Swapping side chains on a minibinder for a DUF3297 family protein

Our target was a DUF3297 family protein from Phenylobacterium sp.

Target sequence: MTETLPDRLSTDPDSPFYDADILARNVGVRFKGEDKTNVDEYCVSEGWVRLAVGASKDRRGKPLTIKLQGPVEPYFRDEG

Starting binder sequence: HNGRPVIYYIYIIPYIEDGKRRRRYIIDIYYYDDNGEEQFEHVVIDQDVSDYQFEIILDYFKKEYPGRHKMKFFLL

Predicted complex (target, then binder):
């Protein structure tokens, strides 16, 4: 099977964009041409990444996050 | 480096969801990178955060974009 990443992928198990099989693989994300760590979710077509802001939680116990808008390139890391 | 300011334009956008009054924030951040080139970040906060939680997010930005921070708030 050809290795392809979805347009949108989330690490939140409650998200419809969660995919444990894909997340078990070593997924990396480039944002504006640079590797971005701690990305909780991305969307290529809409052009954003969601980052957790420290260990803080919102009112529902979910991580506090921000969305950065810009070009997104997900990839599978090659451990070489 | 504190050669140029880091300017935040913070737009507070109220809305109603499921009968509850909520806020969304849009933040435009203008800063200079290590090469002295102008850079821009467009940020959306789509969670309903308290004032305290919003301050935590601002502290995160102050660490991520070091410099002399100036913040301008707009209620839309």
């Amino acid at each position: 099977m050809t290795e392809t990443l979805p347009d949108r992928l989330s690490t939140d198990p409650d998200s419809p964009f969660y995919d444990a099989d894909i997340l078990a693989r070593n997924v990396g994300v480039r944002f504006k041409g640079e590797d971005k760590t701690n990305v909780d979710e991305y969307c290529v077509s809409e052009g954003w990444v969601r980052l957790a802001v420290g260990a803080s939680k919102d009112r529902r116990g979910k991580p506090l996050t921000i969305k950065l808008q810009g070009p997104v390139e997900p990839y599978f890391r090659d451990e070489g | 480096h504190n050669g140029r300011p880091v300017i935040y334009y913070i737009y507070i956008i109220p809305y109603i969801e499921d009968g509850k009054r909520r806020r969304r924030y849009i933040i435009d951040i203008y800063y200079y990178d290590d090469n002295g080139e102008e850079q821009f970040e467009h940020v959306v906060i789509d969670q309903d955060v308290s004032d305290y939680q919003f301050e935590i997010i601002l502290d995160y930005f102050k660490k991520e974009y070091p410099g002399r921070h100036k913040m301008k708030f707009f209620l839309l």

However plausible they sound, the structures and binding outcomes here were all predicted, never measured.

We began with E41K+H42R+V43T in the binder's third strand, and the complex was predicted to form far less readily. Originally, binder E41 made a salt bridge with target K32, H42 paired backbones with target Q69, and V43 rested on target I66 and L68. The candidate could not be placed reliably, so its contacts were unknown. Lysine facing lysine and a hydroxyl on a greasy patch were both plausible liabilities. The starting design remained the incumbent, our best so far.

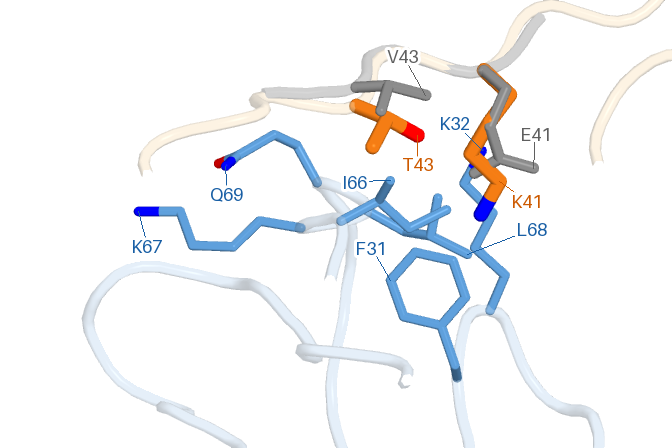
E41K and V43T overlaid on the earlier pose, with old side chains gray, new ones orange, and target residues, including K32, I66 and L68, blue. In every panel, a dashed line is a polar contact in that particular model; the text counts only contacts that most of the models share.

With H42S+V44Q+Q47T applied, predicted binding was reduced. Binder Q44 kept the backbone pairing with target K67, but S42 lost the pairing with target Q69. In the following loop, binder Q47 had hydrogen-bonded to target D58, T65 and the backbone of P63. Threonine only grazed that area, probably for lack of reach. The incumbent stayed.

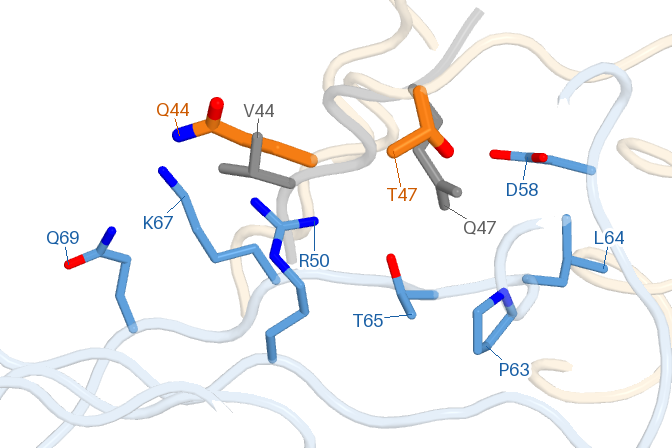
Q47T and V44Q beside target D58, P63, T65 and K67.

The computed effect of R22Y+V49P was improved engagement of the target. In the binder's second strand, R22 had no stable partner, whereas tyrosine lay against target R59, and binder E17 gained a salt bridge to that same arginine. Loop position 49 only brushed target L64 before and after. Trading a positive charge for an aromatic ring beside an arginine seemed the likelier explanation, though proline may have stiffened the loop. Both swaps were carried forward.

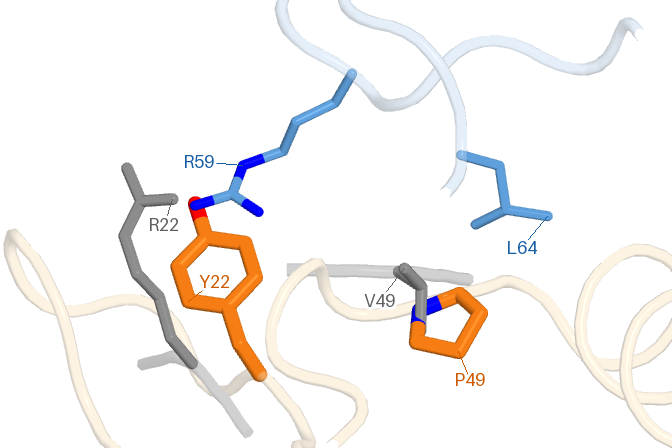
R22Y and V49P with target R59 and L64.

According to the prediction, V43F+V44I+Q53E made the binder much worse at holding the target. The two enlarged strand residues kept their partners. In the binder's helix, Q53 had hydrogen-bonded to target S56 and the K57 backbone, but glutamate turned to target R59, which lost its contacts with binder E17 and Y22. The new salt bridge may have displaced a better arrangement, and the candidate was dropped.

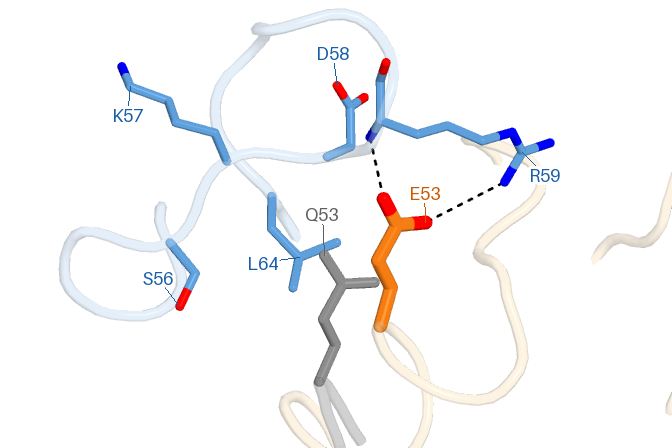
Q53E among target S56, K57, D58, R59 and L64.

When the binder's helix underwent Y60V+F61Y, the modelled complex formed far less readily. Binder Y60 had covered target V53 and I66, while valine reached only I66. Binder Y61 found a hydrogen bond to the backbone of target K67, but the pose shifted, and binder F40 and E41 let go of target K32. Reshaping the helix face apparently unsettled the strand too, and neither swap was kept.

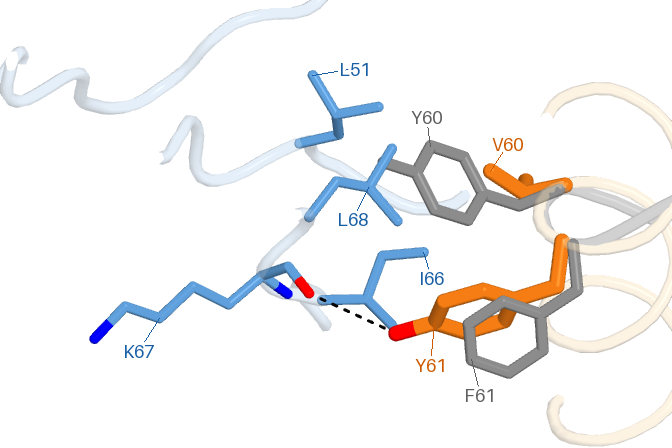
Y60V and F61Y near target L51, I66, K67 and L68, with the old binder overlaid on the new pose.

With Y15H+I57L in place, binding was expected to weaken. In the binder's helix, I57 had touched target L64 and I66, whereas leucine touched V53 and L64. In its first strand, histidine lost Y15's faint contact with target R59, and binder E17 and Y22 also released that arginine. Either swap could have been responsible, and the incumbent stood.

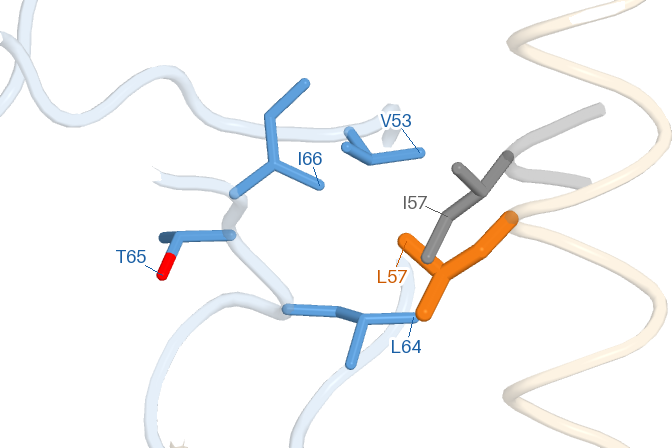
I57L with target V53, L64, T65 and I66.

For D48G+D59N, predicted engagement improved on the incumbent. Binder loop position 48 only skimmed target R59 either way, and helix position 59 had no lasting contact. Nearby, however, binder D46 gained a salt bridge with target K67, and the backbone of binder Q47 bonded to target R59. Glycine's flexibility may have let the loop settle, although it was never tested alone. This candidate became the incumbent.

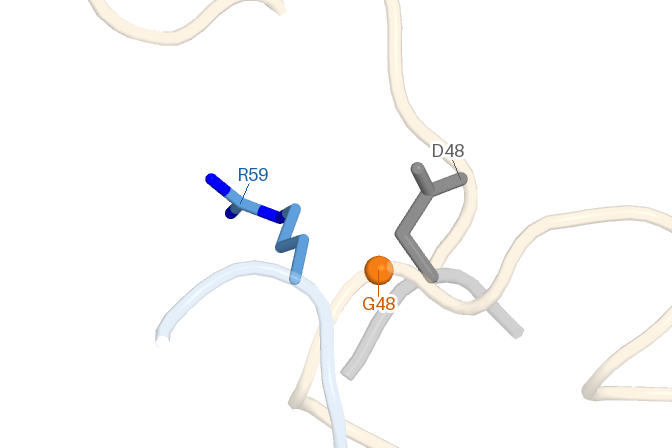
D48G beside target R59.

By the prediction, V44K+F61Y left the binder far worse at holding the target. The contacts hardly explained it: binder K44 still paired backbones with target K67, and Y61 still leaned on target I66. A positive charge beside the target's lysine, or a hydroxyl in greasy surroundings, might have been costly. Both swaps were discarded.

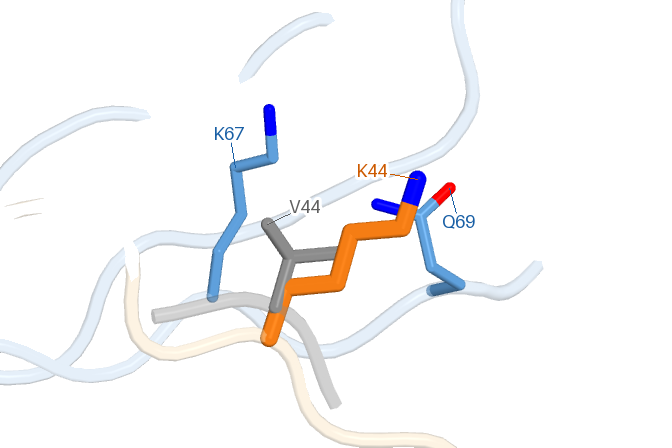
V44K with target K67 and Q69.

Once the binder took on E17A+V43I+F61V, the complex was predicted to form less readily. Alanine removed binder E17's salt bridges with target R59 and R60, and the small valine at 61 scarcely reached target I66. Binder I43 kept its position's contacts with target I66 and L68, so suspicion fell mainly on the other two swaps. The incumbent remained.

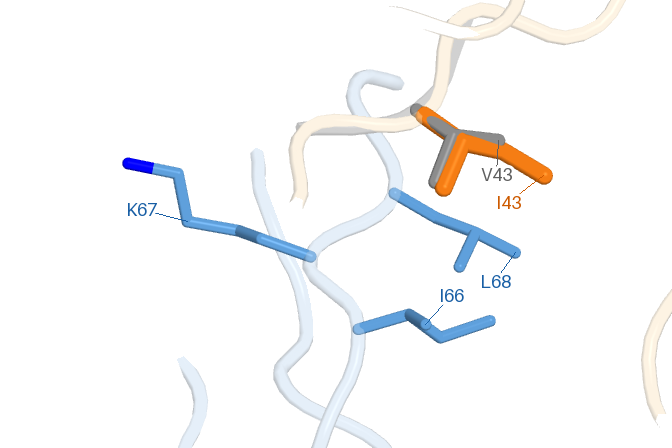
V43I against target I66, K67 and L68.

With H42F+V44A applied, computed binding was roughly maintained. Both binder positions kept their backbone hydrogen bonds, to target Q69 and K67 respectively, despite very different side chains. That suggested the main chain did much of the work here. Binder D46 lost its salt bridge with target K67 at no evident net cost, but without a gain the incumbent stayed.

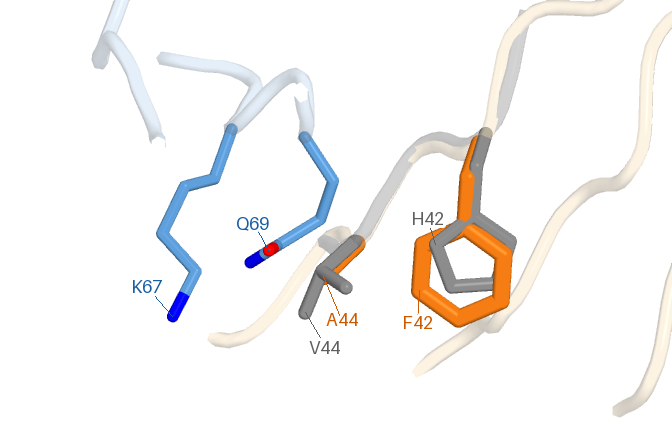
H42F and V44A opposite target K67 and Q69.

The predicted effect of Q47M+I56K+I57T was sharply reduced engagement, and no trustworthy pose emerged. Methionine could not supply binder Q47's side-chain hydrogen bonds to target D58 and T65. The helix isoleucines had between them covered target V53, S56, L64 and I66, a mostly hydrophobic surface that presumably suited lysine and threonine poorly. Nothing was carried forward.

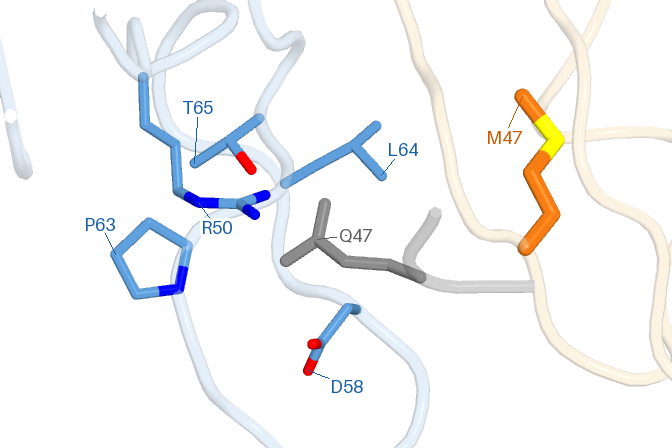
Q47M overlaid on the earlier pose, near target D58, P63 and T65.

According to the calculation, E41V+I57P made the binder much less able to hold the target. Its placement was too uncertain to read contacts from. Valine could not replace binder E41's salt bridge with target K32, and proline probably distorted the helix just where I57 had met target V53, L64 and I66. The incumbent was unchanged.

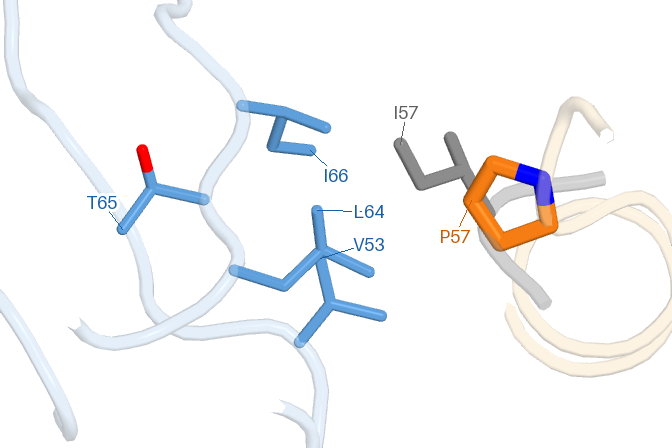
I57P overlaid on the earlier pose, near target V53, L64 and I66.

When the binder underwent Q47E+Y60N, its complex was expected to form far less readily. Binder E47 kept hydrogen bonds to target T65 and gained a salt bridge with R50, but sat close to the target's negative D58. Binder N60 gave up the ring's packing against target V53 and I66. Repulsion and lost hydrophobic cover plausibly outweighed the new bridge, and the candidate was set aside.

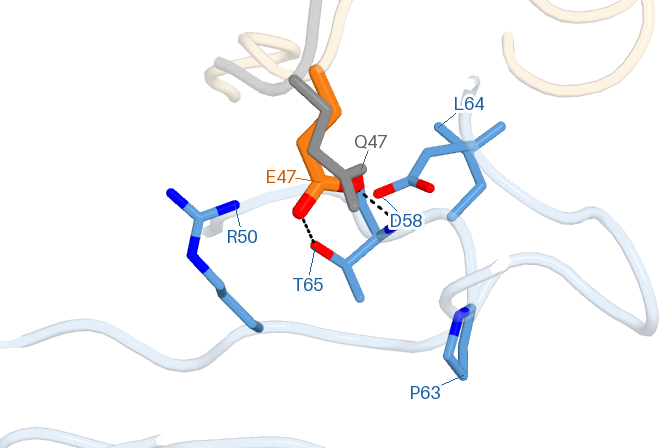
Q47E among target R50, D58, P63 and T65.

With Y22E+F61D applied, modelled binding fell steeply. Binder E22 formed a salt bridge with target R59, but binder E17 and Q47 lost their bonds to it. As with Q53E, an added acid seemed to compete for that arginine. Binder D61, meanwhile, put a charge at the edge of hydrophobic target I66. Neither swap survived.

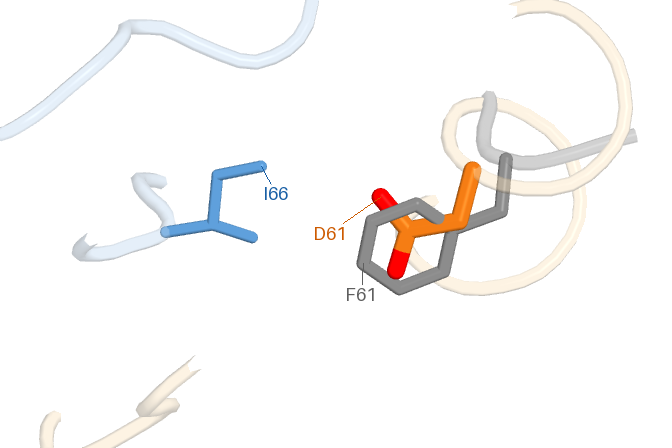
F61D beside target I66.

The computed effect of R24D+F61L+K63R was better engagement than the incumbent's. The contacts offered little explanation. Binder positions 24, in the second strand, and 63, in the helix, had no persistent target partner before or after, and L61 touched target I66 more lightly than phenylalanine had. Binder Y60 did gain a hydrogen bond to target N38, and less positive charge may have suited this basic site. All three swaps were kept.

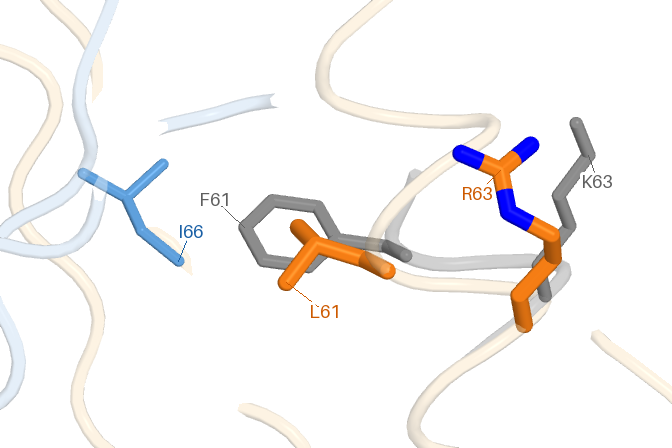
F61L and K63R with target I66.

According to the prediction, Y22R+P49V made the binder worse at holding the target. This reversal put binder R22 close to target R59, like charge against like, where tyrosine had packed, and binder Y15 lost its hydrogen bond to that arginine. Binder V49 merely brushed target L64. The result supported the earlier pair of swaps, still without separating them, and the incumbent held.

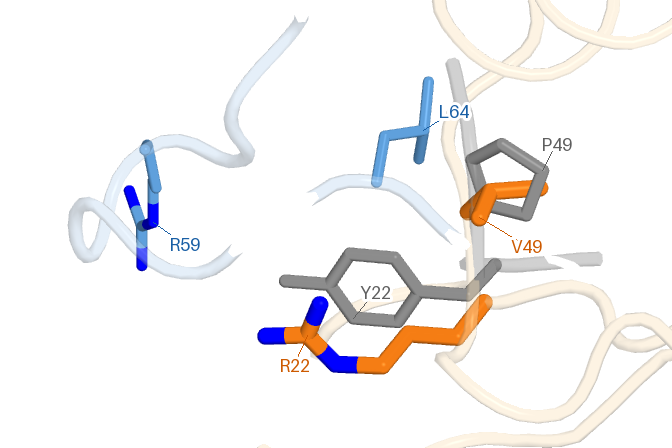
Y22R and P49V with target R59 and L64.

The best design overall therefore carried R22Y+R24D+D48G+V49P+D59N+F61L+K63R. It was predicted to bind far better than the start, with a confidently modelled interface.

Final binder sequence: HNGRPVIYYIYIIPYIEDGKRYRDYIIDIYYYDDNGEEQFEHVVIDQGPSDYQFEIILNYLKREYPGRHKMKFFLL

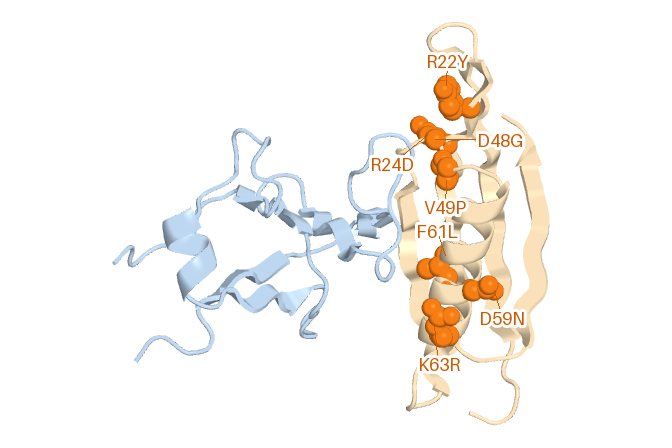
The whole final complex, with the target pale blue, the binder pale orange, and side chains that differ from the start as orange spheres.

So what did this target want? The predictions favored a binder strand pairing with target K67 and Q69 through positions 44 and 42, with glutamate at 41 for target K32 and a compact hydrophobic residue at 43. They favored neutral, hydrogen-bonding glutamine at binder position 47, and isoleucine at 57 with tyrosine at 60 over the target's V53, L64 and I66 patch. Around target R59, they favored binder E17 accompanied by Y15 and Y22. Glycine at 48, proline at 49 and leucine at 61 each arrived in an improved binder, though never alone.

The predictions argued against like charges facing target K32, D58, R59 or K67, extra acids competing for R59, small polar or charged residues on the hydrophobic patch, and proline within the binder's helix. Because every candidate combined swaps, each of these preferences remained an inference.